A nanobody against an aspartyl protease

The surface this nanobody covers on its target, an aspartyl protease, is built mainly from strands and neighboring loops, with aromatic and aliphatic side chains lying among polar and charged ones. All structures and outcomes described here are computed, and none comes from a laboratory measurement.

Target sequence: MGTFYIEIGLGDEQGSNWRTLDALVDTGASTTSLPASVLQELGVRPLSTERFRFAQGEVRELPVGYTWIRFAGKEVITQVIFNAEGTSPLLGALALEAAYMAVDPVGQRLIPVEGFLM

Starting nanobody: DVQLVESGGGLVHPGGSLRLSCAASGRTSSIIIMGWFRQAPGKDREFVAAIIWVIGSTYYADSVQGRFTISRDNDKNSVYLQMNSLKPEDTAVYYCAAKSNTIRDLGAEEFAYWGRGTQVTVSS

This is the structural model for those sequences.
């Protein structure tokens, strides 16, 4: 009801080589989450391992790195979780905020923050 | 807040080298990208080089590509600009700058923190 898919670009750490993915826009998630294999193919390096609590209470340690994400005409460097294969790519709140984008839940689209602050 | 202090400027002959340093202090954990700009008399401030703090990716203006190298020292919260094969047109005040936003745009308006500048003069 407040979530929808958009096409994003996933870049390498230089922002030179890109993959296209469909990602679920999920403002309930802080950090963008992507399949580990696509990140690894682009040479994105895990810089740390962080603990994440899932809805059923399970805690998992997952690798975390930084790379470029392209969406809504913007390119931003953001933290990314190396997630399990078969999980849907998620575009998280931190990436949206970095790009000054908000969700229009009625129109199910991204809009500039200035359009909502008024 | 973040404070930036440049050093290493001076007078050098064409073809020479200089190494600029910029030390950051204060709330340095908010820094995402650091870089260098320069301003020659009567001209707008122009981008020179930038480095993404966490991953070390570097970017250069076309006019300095291959001659200048930006690097970082995370332990000292510092960035450096190694300037080789200097030309008279490199003469300018060089400013260290930092931004806490993650947008790729490296225009001067995206940088929130600025040093006072250090003069580089390339002259016979």

Residues are numbered sequentially along each chain, without an antibody numbering scheme. At the start, the binder's CDR2 loop lies against target Glu13, Gln14, Arg45, Tyr66 and Trp68, while CDR3 reaches Gly15, Trp68, Glu75, Ile77 and Tyr100. Each candidate makes replacements in the binder and is compared with the best design so far, initially the starting nanobody.

The first candidate combines S57R and T58D in CDR2, and the modelled interface deteriorates sharply. Binder Ser57 ordinarily hydrogen-bonds to the backbone of target Glu13, and the backbone of Thr58 to target Gln14. The candidate has no reliable pose, so new contacts cannot be read. Charged side chains may fit poorly where the two chains approach so closely.

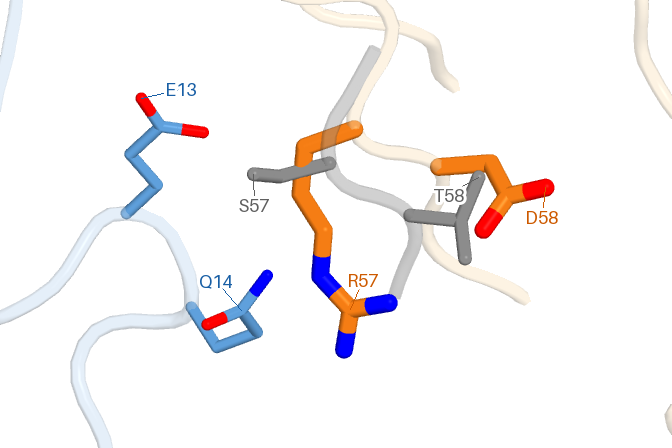
S57R and T58D beside target Glu13 and Gln14, with old side chains in gray, new ones in orange and target residues in blue. Here and below, any dashes link polar atoms that lie close in one sampled model; the description keeps to bonds found in a majority of the models.

With I32L in CDR1 and T102S in CDR3, the nanobody is predicted to bind much worse. Binder Ile32 only grazes target Ile77, whereas Thr102 packs against it and shares a backbone hydrogen bond with it. Serine lacks threonine's methyl group, which could weaken that packing, but no dependable complex emerges to confirm this.

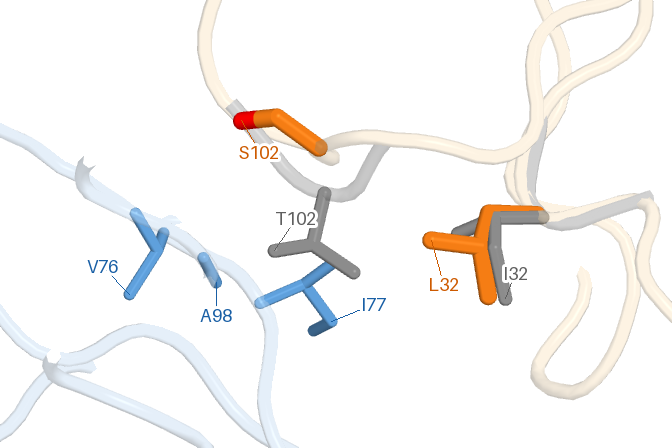
T102S and I32L, overlaid on the earlier pose, near target Val76, Ile77 and Ala98.

I55L and Y59F, both in CDR2, give a candidate predicted to bind worse. Binder Leu55 keeps isoleucine's packing on target Glu13 and backbone hydrogen bond to Arg45, and also packs against Tyr66 and Ile77. Binder Tyr59 hydrogen-bonds to target Trp68 and the Gln14 backbone and packs on both residues, but Phe59 merely brushes Gln14. The missing hydroxyl is the likelier cause, since it seems to hold the ring in place.

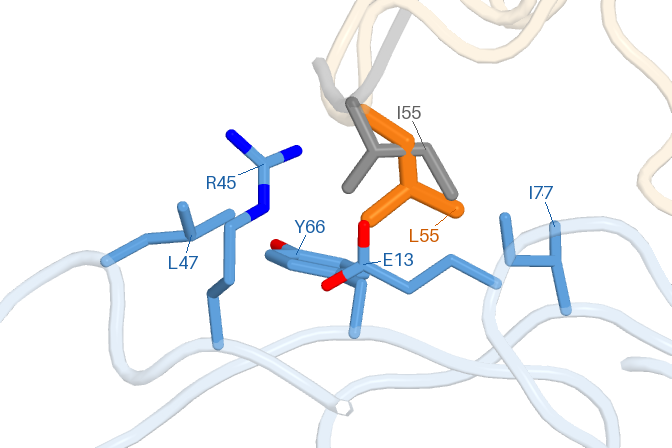
I55L among target Glu13, Arg45, Tyr66 and Ile77.

Pairing Y59S with R104K in CDR3 makes the modelled interface deteriorate severely, leaving no trustworthy pose. Binder Arg104 forms a salt bridge and a backbone hydrogen bond with target Glu75, hydrogen-bonds to the Gly15 backbone, and packs on these residues and Trp68. Lysine keeps the charge without the flat, hydrogen-bonding guanidinium group, and serine lacks the reach of Tyr59. Either loss could be responsible.

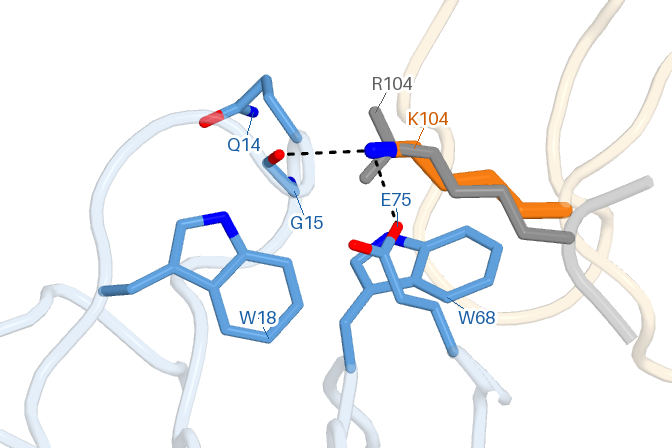
R104K with target Gln14, Gly15, Trp68 and Glu75.

A candidate carrying I55T and Y59S is predicted to bind far worse, and its position on the target is uncertain. Threonine offers less nonpolar surface than the Ile55 that rests on target Glu13, while serine again removes the ring that lies against target Gln14 and Trp68.

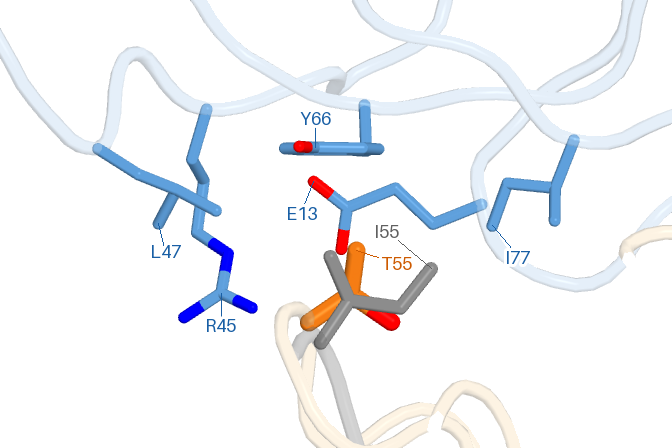
I55T near target Glu13, Arg45, Tyr66 and Ile77.

When I55F accompanies Y59Q, the modelled interface deteriorates greatly. Binder Phe55 spreads from target Glu13 across Tyr66, Thr67, Trp68 and Ile77, but loses the backbone hydrogen bond to Arg45. Binder Gln59 holds no lasting contact, and neighboring Thr58 loses its bond to target Gln14. Broader packing apparently cannot make up for the hydrogen bonds lost along CDR2.

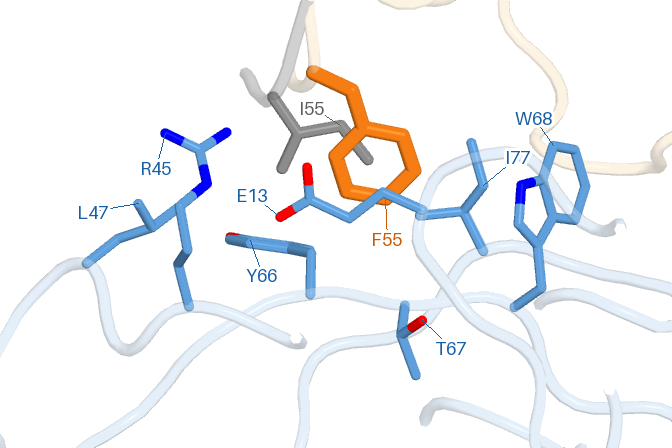
I55F among target Glu13, Arg45, Tyr66, Thr67, Trp68 and Ile77.

The replacements S57E and N101G, the latter in CDR3, are predicted to make binding much worse, with no settled pose. Glutamate removes the serine hydroxyl that bonds to the backbone of target Glu13 and brings negative charge near that acidic residue. Binder Asn101 hardly meets target Tyr100, though glycine there might loosen the loop.

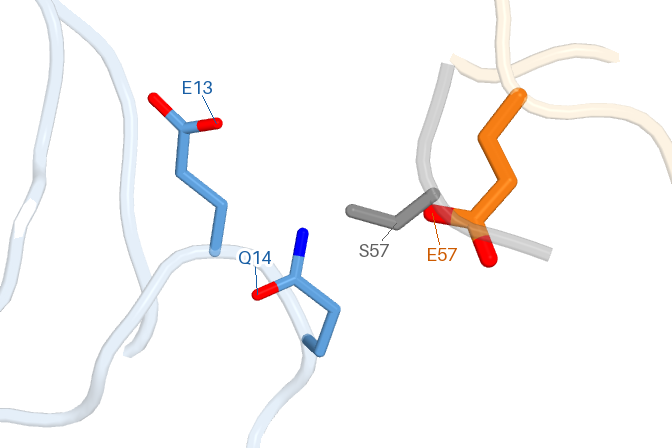
S57E beside target Glu13 and Gln14.

With V54I in CDR2 and N101Q, the modelled interface improves. Binder Ile54 packs on target Tyr66 as valine does, and Gln101, like asparagine, only skims target Tyr100. A larger aliphatic group may cover the tyrosine ring more fully, but the contacts do not explain the gain. Both replacements carry forward into the new best design so far.

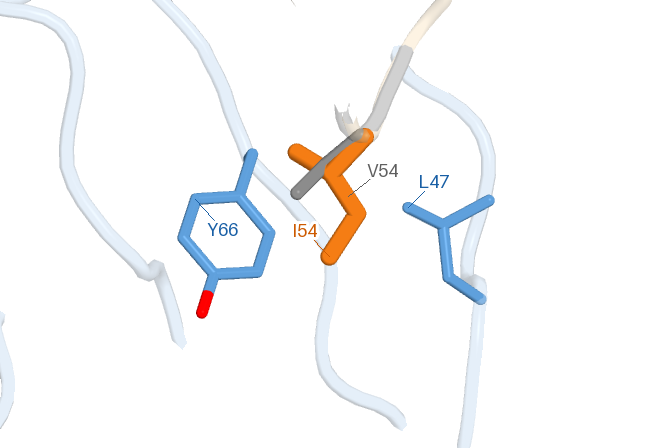
V54I next to target Leu47 and Tyr66.

Adding I32R and I103L yields a candidate predicted to bind better. Binder Arg32 gives up isoleucine's faint contact with target Ile77 and finds no stable partner. In CDR3, Ile103 packs only on target Tyr100, whereas Leu103 also reaches Lys74 and Val76. Elsewhere, binder Gln101 gains a hydrogen bond to target Tyr100, and Ile52 takes over from Ile55 in packing on target Ile77. Leucine, branching farther from the backbone, plausibly fits this patch better, though it is not tested alone. Both replacements are kept.

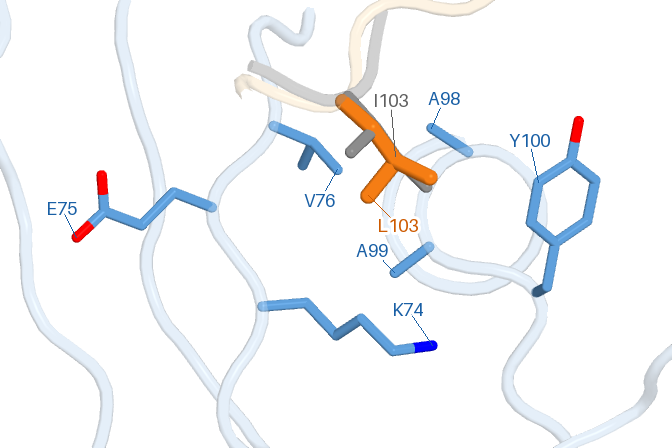
I103L among target Lys74, Val76 and Tyr100.

The next candidate makes R32I and T102Y, and the modelled interface improves. Restored Ile32 again grazes target Ile77. Binder Tyr102 drops an additional hydrogen bond that threonine makes to the Ile77 backbone, but keeps the backbone-to-backbone bond and the packing there, and extends to target Ala98. The ring's wider nonpolar coverage is a reasonable explanation, although the reversion may contribute. This becomes the best design so far.

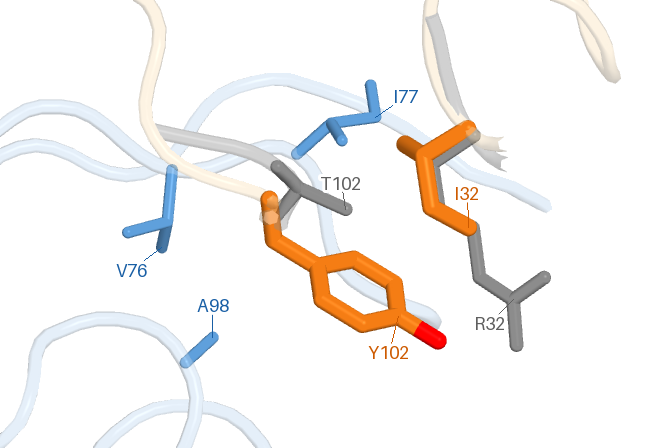
T102Y and R32I near target Val76, Ile77 and Ala98.

Under I54L and I55D, the modelled interface deteriorates drastically and no convincing pose remains. In the best design so far, binder Ile54 and Ile55 both pack on target Tyr66, and Ile55 also on Glu13. Aspartate would put negative charge against an aromatic ring and an acidic residue, which seems more disruptive than leucine's change of shape.

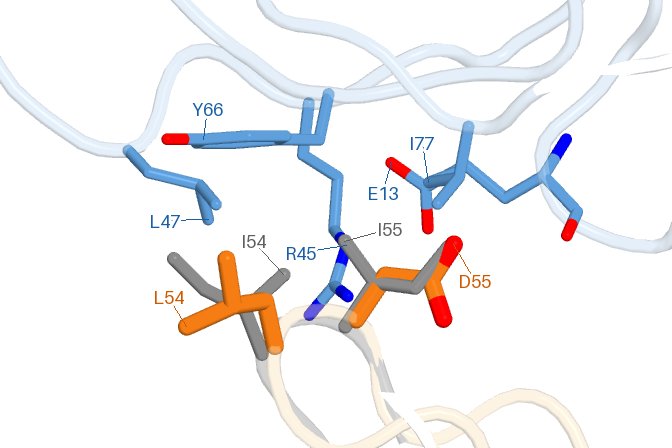
I54L and I55D, overlaid on the earlier pose, near target Glu13, Arg45 and Tyr66.

I55Y together with Y102V is predicted to bind far worse, and the complex cannot be placed with confidence. Tyrosine may be too bulky for the space binder Ile55 fills between target Glu13 and Tyr66. Valine, meanwhile, probably cannot span target Ile77 and Ala98 as Tyr102 does.

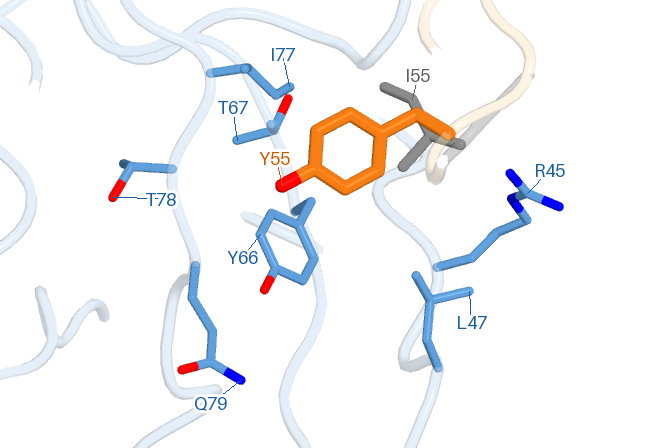
I55Y, overlaid on the earlier pose, near target Arg45, Tyr66, Thr67 and Ile77.

Combining I52L in CDR2 with Q101F makes the modelled interface deteriorate steeply. Binder Ile52 packs on target Trp68, while Gln101 by now only lightly touches target Tyr100. Leucine changes the branching at one site and phenylalanine adds a rigid ring at the other, but without a reliable pose the cause stays open.

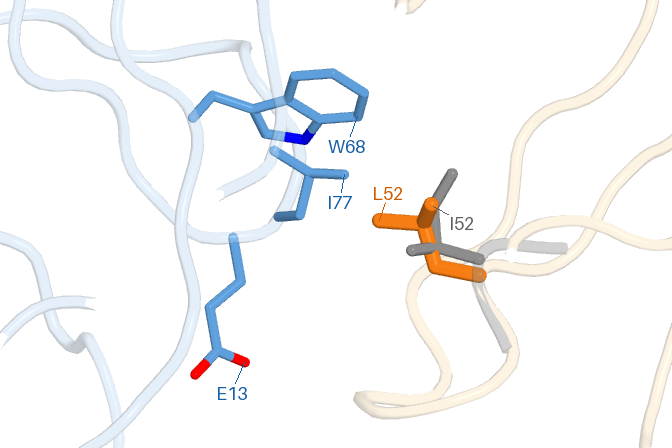
I52L with target Glu13, Trp68 and Ile77.

The candidate with T58D and Y59W is predicted to bind much worse. Binder Asp58 loses threonine's backbone hydrogen bond to target Gln14 and scarcely contacts it. Trp59 still packs on target Trp68, but lacks tyrosine's hydrogen bonds and its packing on Gln14. As with phenylalanine, an aromatic ring alone seems insufficient here.

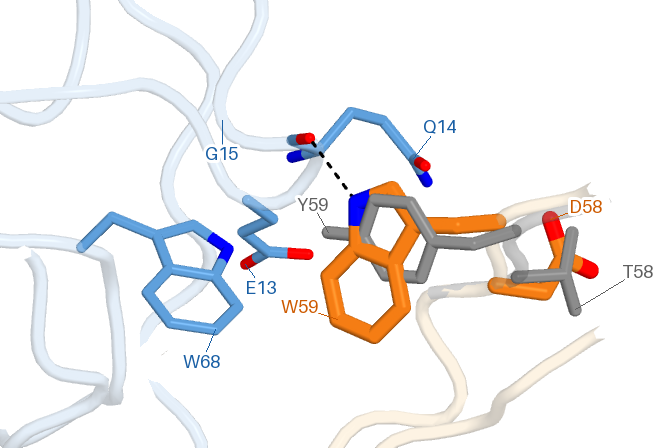
Y59W and T58D beside target Glu13, Gln14, Gly15 and Trp68.

For I54F and R104G, the modelled interface deteriorates heavily, with no credible pose. Glycine removes the side chain with which binder Arg104 pairs with target Glu75, lies on Trp68 and, in the best design so far, reaches the backbones of Gln14 and Gly15. That is probably the larger loss, though phenylalanine in place of Ile54 could also crowd target Tyr66.

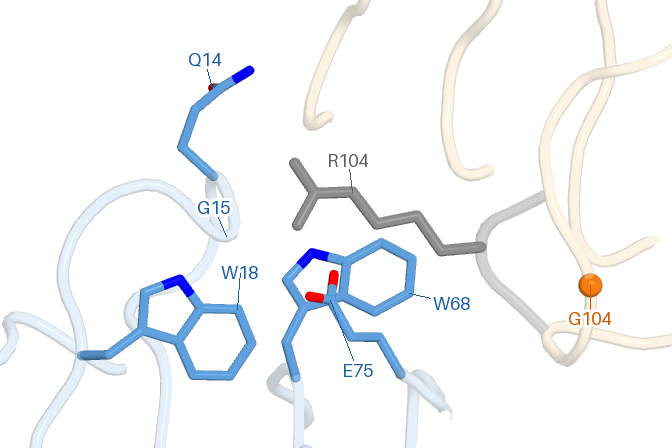
R104G, overlaid on the earlier pose, with target Gln14, Gly15, Trp68 and Glu75.

With I52L and Y102R, the nanobody is predicted to bind worse. Binder Leu52 keeps the packing on target Trp68 and adds Ile77. Arg102 retains tyrosine's backbone hydrogen bond to Ile77 and its packing on Ile77 and Ala98. The contacts therefore do not account for the decline, although a flexible, charged side chain may suit this nonpolar patch less than a ring does.

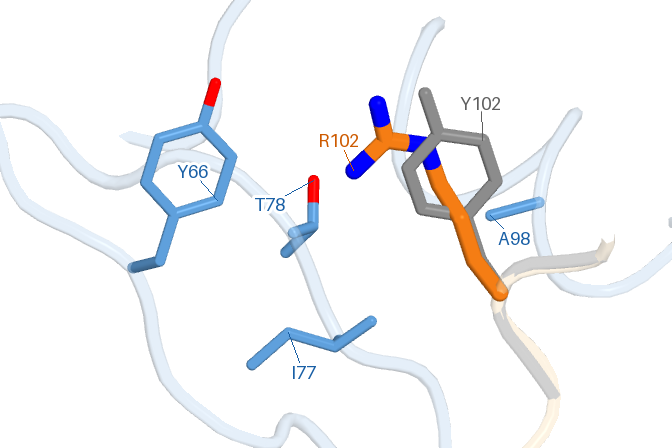
Y102R among target Tyr66, Ile77, Thr78 and Ala98.

The best design overall carries V54I, N101Q, T102Y and I103L, with position 32 back to isoleucine. It is predicted to bind far better than the starting nanobody, and its interface is modelled with confidence.

Final nanobody: DVQLVESGGGLVHPGGSLRLSCAASGRTSSIIIMGWFRQAPGKDREFVAAIIWIIGSTYYADSVQGRFTISRDNDKNSVYLQMNSLKPEDTAVYYCAAKSQYLRDLGAEEFAYWGRGTQVTVSS

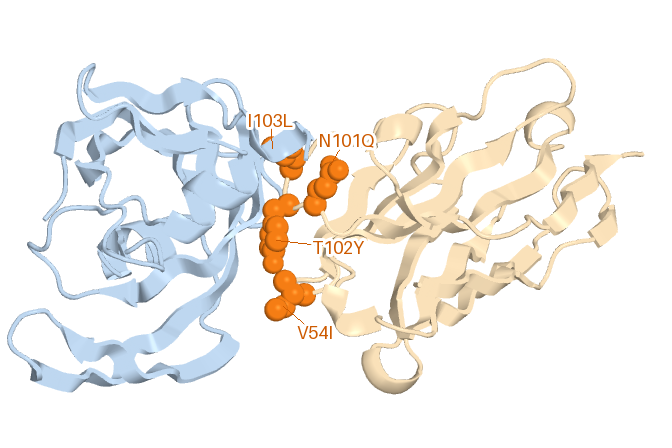
The whole final complex, with the target in pale blue, the binder in pale orange and side chains that differ from the start as orange spheres.

Against this target, the predictions favor a polar core flanked by well-fitted nonpolar packing. Binder Tyr59 supplies both a ring and a hydroxyl to target Gln14 and Trp68, and Arg104 links Glu75 to the Gln14 and Gly15 backbone. Small, neutral Ser57 and Thr58 hold CDR2 against target Glu13 and Gln14. Around these, the favored side chains are isoleucine at binder positions 52, 54 and 55, on target Trp68, Tyr66 and Glu13; tyrosine at 102, across Ile77 and Ala98; and leucine at 103, against Lys74, Val76 and Tyr100. Positions 32 and 101 make little contact.

The predictions argue against replacing binder Tyr59 or Arg104, adding charge at 55, 57 or 58, placing an aromatic ring at 54 or 55, and trading hydrogen bonds for extra packing. Because every replacement is tested with a partner, these preferences for individual positions remain inferences.